Student: The surface this binder covers is a patch of helices and neighbouring loops on a cyclase from Cryobacterium.

The target sequence is: MPLAAEAEQPLRASTGGATLAPGRPTRADGSEDIRMFTLHIEHTVTGYDAWKRMFDADPVDRKGSGVTAYRVRRPVGDTGTVMVELDFDSREAGERMGAALDELWKGPAAAITINPHSRLTETVETATL

The starting design, a 63-residue minibinder, is: SLLARFIRKLERLERKLLVMLDIIAEDLHKLGKTEEKVGEAQQKAIDYYKVQVQNIIDDYLAQ

Structure prediction before any mutation:
């Protein structure tokens, strides 16, 4: 038995779609003015595999916290040091992540990290050669 | 809905906590950590996620 068709949804009532007029600032290299911030993290680990499993469990909820990309690095020839870069579109999101990591390092990560610290940076130039 | 999204956030946190507790127990034992050290790390994980739960509750109530 067919059911009667539903009426088409009426017009959106929202006014939140208003367009802002101004053009975006342009960087000196001609790109859009895209604010990019990176939190640089460094610490020694008691075991890389344990640290990596904890990192992969994502206790800080990287995507939900505004991380747009990340990189995990080790110094060449140094298997006990881990360096992580977390990218953000917002300085404030980077600052909040730094505080959240301080709490993680005092809490569940305390047993597997040594001398953890972070430093927030702003990208001032990017180039591909 | 707001309520459904709130519930899903809490469920996600619970899953993350359970995974973290498993990691701590297995991996720290493999690293030779004492049962006391494993227990400390597990309690710190619980305390950490309690704060996250409270933040989600506070956000929901601010609606």
């Amino acid at each position: 038995m067919p059911l009667a068709a539903e009426a088409e949804q009426p017009l959106r009532a929202s006014t939140g779609g208003a367009t802002l007029a101004p053009g975006r600032p342009t960087r000196a290299d001609g790109s859009e003015d895209i604010r990019m911030f990176t939190l640089h993290i460094e610490h020694t680990v008691t075991g890389y595999d344990a640290w990596k499993r904890m990192f992969d469990a994502d206790p800080v909820d990287r995507k939900g916290s505004g991380v747009t990309a990340y990189r995990v690095r080790r110094p060449v020839g140094d298997t006990g040091t881990v360096m992580v870069e977390l990218d953000f579109d917002s300085r404030e999101a980077g600052e909040r992540m730094g505080a959240a990591l301080d709490e993680l390092w005092k809490g569940p990560a305390a047993a597997i990290t040594i001398n953890p610290h972070s430093r927030l940076t702003e990208t001032v130039e990017t180039a591909t050669l | 809905s707001l309520l459904a999204r709130f519930i899903r956030k809490l469920e996600r946190l619970e899953r993350k906590l359970l995974v973290m507790l498993d990691i701590i127990a297995e991996d720290l034992h493999k690293l030779g950590k004492t049962e006391e050290k494993v227990g400390e790390a597990q309690q710190k994980a619980i305390d950490y996620y309690k704060v996250q739960v409270q933040n989600i509750i506070d956000d929901y109530l601010a609606q």

How do they meet?

Tutor: The binder's first helix lies along target Ala50, Arg53, Met54 and Ala57, and its second lies against target Glu103, Leu104, Gly107 and Pro108. Every structure and effect we discuss is computed rather than measured. Each candidate carries a swap in the binder and is compared with the best design so far, the reference.

Student: I'm tempted to drop Tyr48Arg from the panel. Would that mean missing a better binder?

Tutor: No, drop it; predicted binding declines. Binder Tyr48, on the second helix, rests against target Glu103, Leu104 and Pro108. With arginine, the binder cannot be placed reliably. A flexible, charged chain is probably a poor substitute for a broad ring here, even with a glutamate nearby.

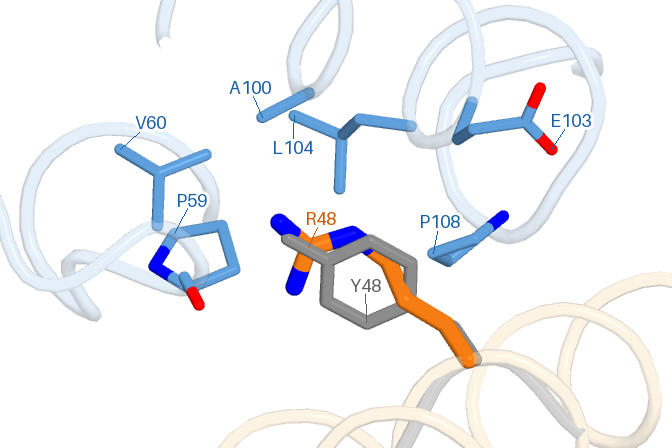
Tyr48Arg is laid onto the earlier pose near target Glu103, Leu104 and Pro108, with the old side chain gray, the new one orange and target residues blue. Dashes in these pictures mark polar contacts in a single prediction; the discussion ignores those that don't recur across predictions.

Student: What happens to binding if we go with Val19Ile?

Tutor: It is predicted to improve greatly, and this becomes the reference. On the first helix, valine sits against target Ala57, whereas isoleucine only grazes it. Binder Tyr49 gains contact with target Pro108, while binder Met20 loses target Pro59. Those contacts don't explain so large a gain, though isoleucine's greater preference for helices may contribute.

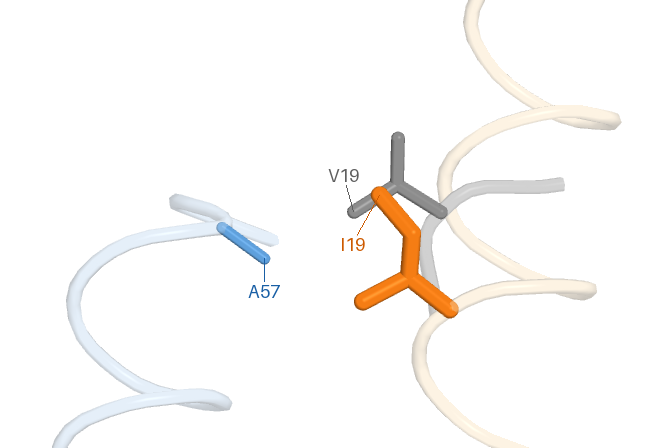
Val19Ile is shown beside target Ala57.

Student: Would you keep the Glu26Asp candidate or drop it?

Tutor: Keep it as the new reference; modelled binding improves. Both acids form a salt bridge from the first helix to target Arg53, and binder Met20 now regains target Pro59. The shorter aspartate may hold the same charge pair with less freedom to lose.

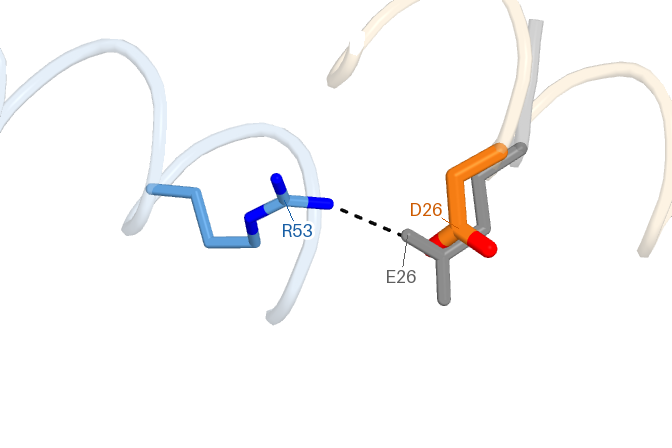
Glu26Asp is shown beside target Arg53.

Student: Before I put Lys44Phe on the order sheet, tell me: does it hurt binding?

Tutor: Yes, predicted binding suffers badly. Binder Lys44, on the second helix, lies against target Gly107, and the phenylalanine candidate finds no dependable placement. Glycine offers mostly backbone, which may accommodate a flexible chain more easily than a rigid ring.

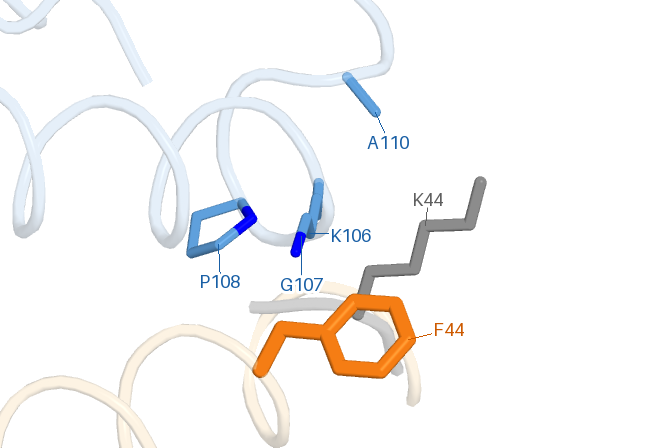
Lys44Phe is shown with target Lys106, Gly107, Pro108 and Ala110.

Student: Would I miss a better binder by skipping Ile23Glu?

Tutor: No, expected binding falls sharply. Binder Ile23, on the first helix, nestles among target Ala50, Arg53 and Met54. With glutamate, the binding arrangement is uncertain. Burying a charge in that largely nonpolar space probably costs more than any attraction to the arginine repays.

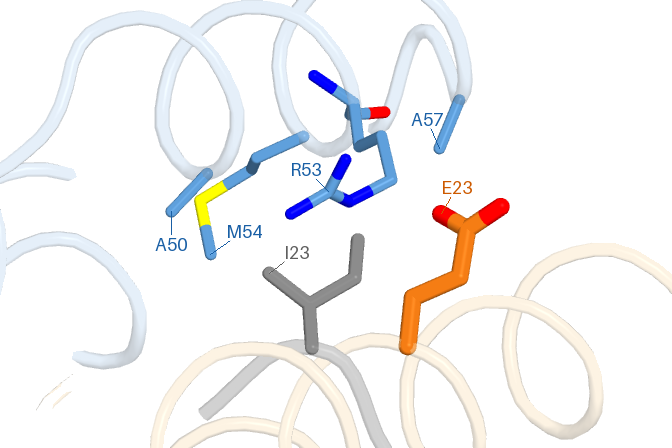
Ile23Glu is shown with target Ala50, Arg53, Met54 and Ala57.

Student: What does Ala45Tyr do to binding?

Tutor: It gets much weaker in the prediction. Binder Ala45, on the second helix, touches target Pro108. Tyrosine also reaches target Pro59, but the binder shifts. Its Arg12 and Lys16 gain salt bridges to target Asp61 and Asp58, and its Met20 trades target Pro108 for Ala57. Meanwhile, binder Asp22 loses its bridge to target Arg53, and binder Ile23 leaves target Ala50. The ring seems to push the binder out of a better fit.

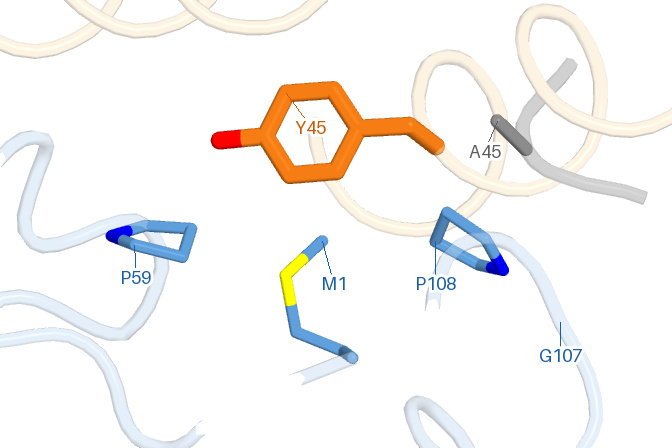
Ala45Tyr is shown with target Pro59, Gly107 and Pro108.

Student: Is Lys44Asn one to keep or drop?

Tutor: Drop it from this reference; computed binding suffers greatly. Asparagine touches target Gly107 just as lysine does, although binder Met20 loses target Pro59. That small difference doesn't readily account for the size of the decline.

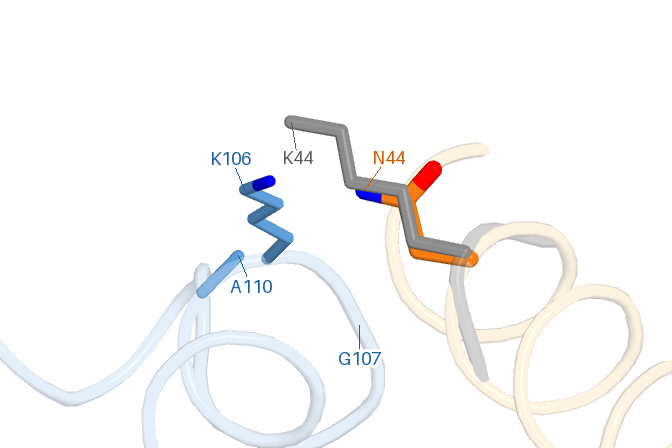
Lys44Asn is shown with target Lys106, Gly107 and Ala110.

Student: Before I order Asp27Glu, does it hurt binding?

Tutor: No, it is predicted to help, and it joins the reference. Binder Asp27, on the first helix, hydrogen-bonds to target Thr46 and touches Ala50. Glutamate keeps those contacts, adds a hydrogen bond to the backbone of target Gly47 and rests against target Ile112. Its extra methylene apparently supplies the reach.

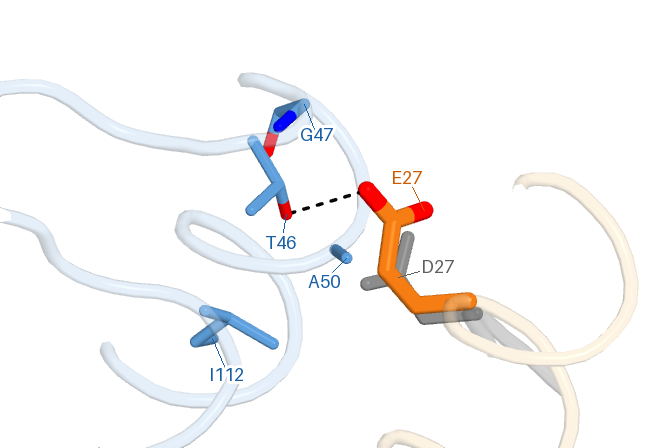
Asp27Glu is shown with target Thr46, Gly47, Ala50 and Ile112.

Student: I'm inclined to leave out Ala45Arg. Would I lose a better binder?

Tutor: No, leave it out; modelled binding declines steeply. Alanine fits against target Pro108, while arginine leaves the binder without a trustworthy position. Together with the tyrosine result, this suggests there is room only for something small.

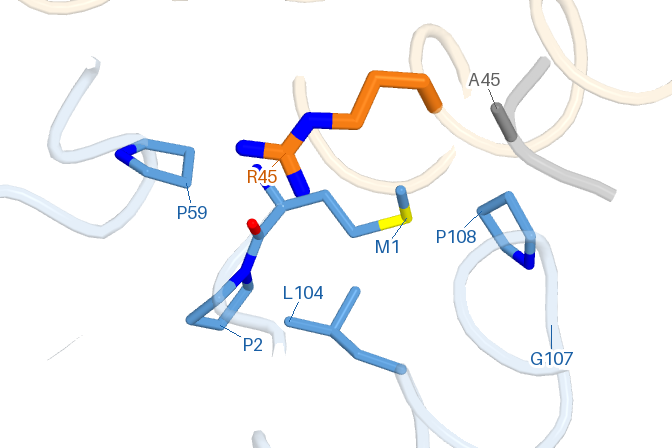
Ala45Arg is shown with target Pro59, Leu104, Gly107 and Pro108.

Student: What happens if we go with Tyr49Met?

Tutor: Nothing really; predicted binding is roughly unchanged, so the reference stays. Binder Tyr49, on the second helix, only brushes target Pro59 and Pro108, and methionine makes no lasting contact. The ring seems to contribute little.

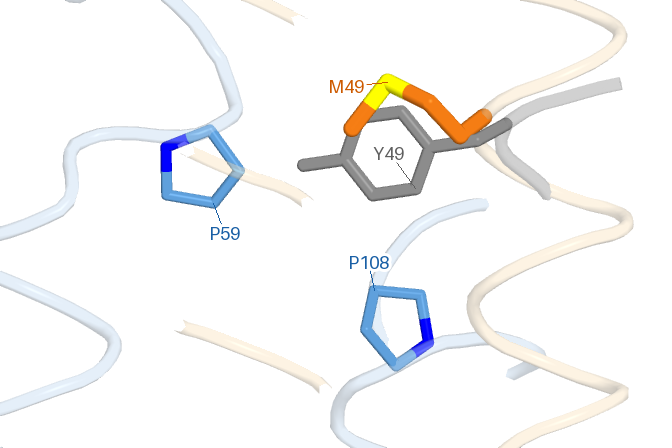
Tyr49Met is shown with target Pro59 and Pro108.

Student: Would you keep Glu27Ile or drop it?

Tutor: Drop it; expected binding is far weaker. Isoleucine still touches target Ala50 and Ile112 but cannot make glutamate's hydrogen bonds to Thr46 and Gly47. Binder Met20, Asp22 and Ile23 also lose contacts, while binder Lys16 bridges to target Asp58 and binder Tyr49 settles against target Pro59. I infer that nonpolar contact alone is insufficient at position 27.

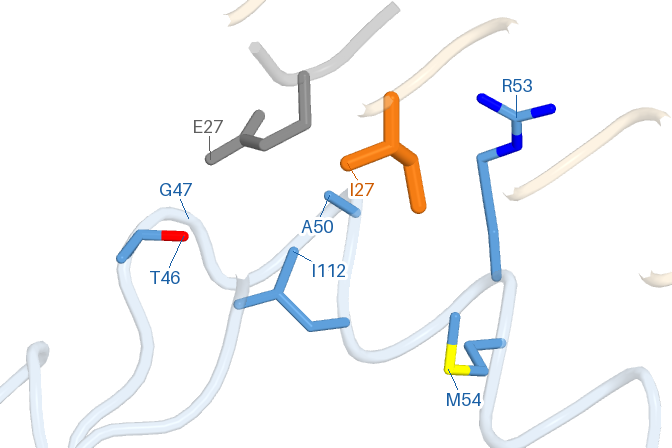
Glu27Ile is shown with target Thr46, Gly47, Ala50 and Ile112.

Student: Before Ile23Phe goes on the order sheet, does it hurt binding?

Tutor: Yes, severely, according to the prediction. Phenylalanine keeps isoleucine's contacts with target Ala50, Arg53 and Met54 and adds Ile112, but the binder moves. Its Asp22 parts from target Arg53, its Glu27 from target Gly47, and its Leu31 from target Thr46. The ring is suitably nonpolar but probably too bulky.

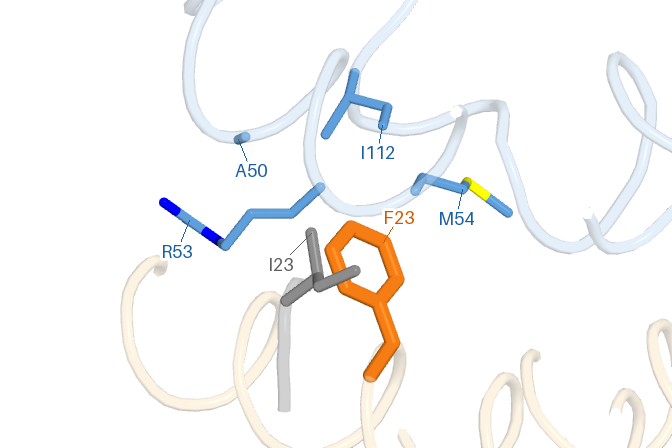
Ile23Phe is shown with target Ala50, Arg53, Met54 and Ile112.

Student: If I drop Asp26Gln, am I missing a better binder?

Tutor: No, it is predicted to bind about the same, and aspartate stays. The salt bridge to target Arg53 becomes a hydrogen bond. A neutral polar partner seems sufficient, perhaps because binder Asp22 also pairs with that arginine.

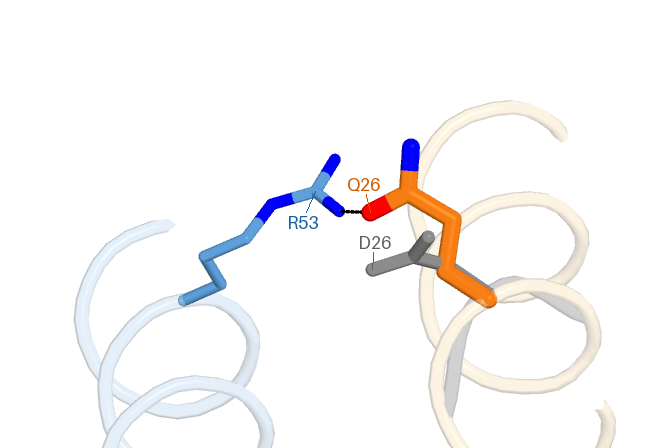
Asp26Gln is shown beside target Arg53.

Student: How does binding respond to Ile23Asp?

Tutor: Computed binding gets much weaker. Isoleucine's fit against target Ala50, Arg53 and Met54 gives way to an uncertain placement. Like glutamate, aspartate probably puts charge where nonpolar surface is needed.

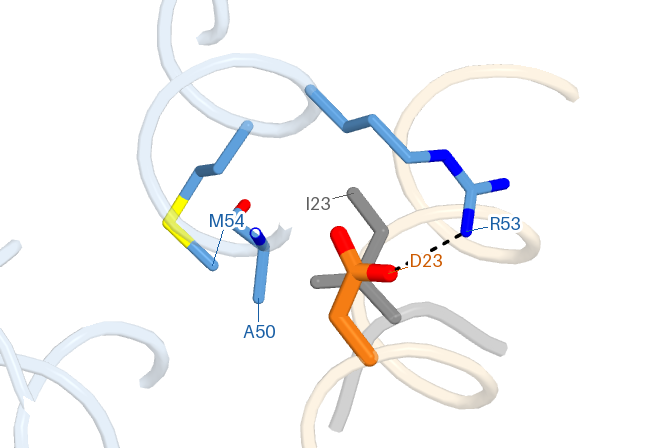
Ile23Asp is shown with target Ala50, Arg53 and Met54.

Student: And Asp47Asn, keep or drop?

Tutor: Either way; modelled binding hardly shifts, and the reference stands. Neither side chain makes a persistent target contact from this spot on the second helix, which probably explains why removing the charge matters little.

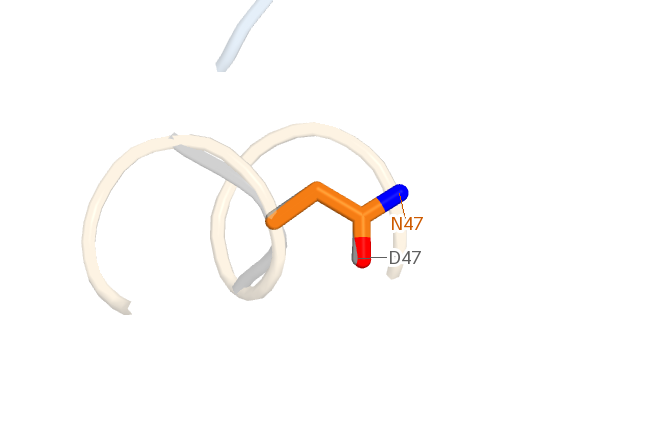
Asp47Asn is shown with no target residue close enough to draw.

Student: Suppose I order Lys44Asn on the current reference. Does it hurt binding?

Tutor: No, here the prediction is essentially neutral, though lysine stays. Both residues again touch target Gly107. The only sequence difference from the earlier comparison is Asp27Glu, so better anchoring there may make this swap tolerable. The local contacts don't explain the difference.

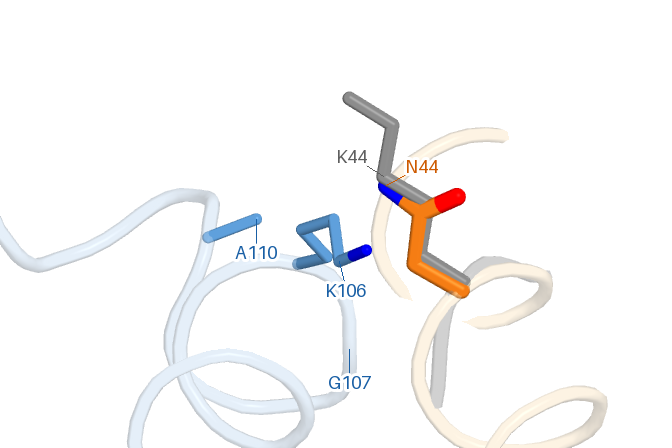
Lys44Asn is shown near target Lys106, Gly107 and Ala110.

Student: I'm tempted to cut Leu31Tyr. Would that cost me a better binder?

Tutor: No, expected binding is about the same, so leucine remains. On the first helix, it leans against target Thr46. Tyrosine keeps that contact and adds a hydrogen bond to the threonine's backbone, but binder Asp22 loses its bridge to target Arg53. The gain and loss may cancel.

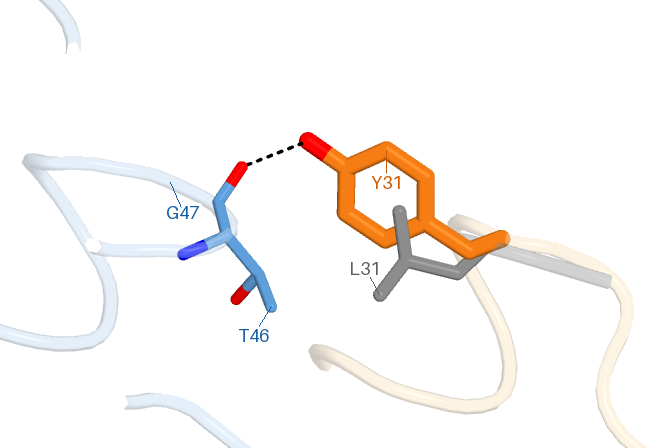
Leu31Tyr is shown with target Thr46 and Gly47.

Student: Which design comes out best overall?

Tutor: The one carrying Val19Ile, Glu26Asp and Asp27Glu. Its predicted binding is far better than the starting design's, and its interface is modelled with confidence.

Its sequence is: SLLARFIRKLERLERKLLIMLDIIADELHKLGKTEEKVGEAQQKAIDYYKVQVQNIIDDYLAQ

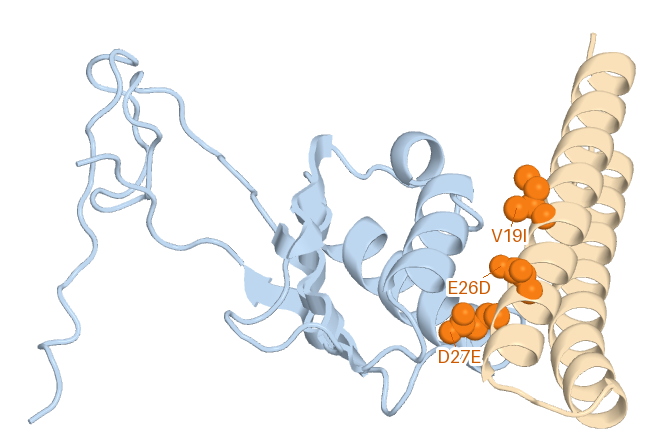
The whole final complex shows the target in pale blue and the binder in pale orange, with the side chains from Val19Ile, Glu26Asp and Asp27Glu as orange spheres.

Student: So what does this target want from a binder?

Tutor: On the binder's first helix, the predictions favor a medium-sized nonpolar residue, Ile23, against target Ala50, Arg53 and Met54, and isoleucine over valine at position 19. They favor polar partners alongside: Glu27 to hydrogen-bond with target Thr46 and Gly47, and aspartate or glutamine at 26 for target Arg53. On the second helix, they favor small Ala45 and aromatic Tyr48 around target Pro108.

They argue against acids or phenylalanine at binder position 23, bulk at 45, arginine at 48 and giving up the hydrogen bonds at 27. Lysine is the safest choice at 44, where phenylalanine fares badly and asparagine depends on the rest of the design. Positions 31, 47 and 49 tolerate the swaps tried. Added contacts appear worthwhile only when the existing fit survives them.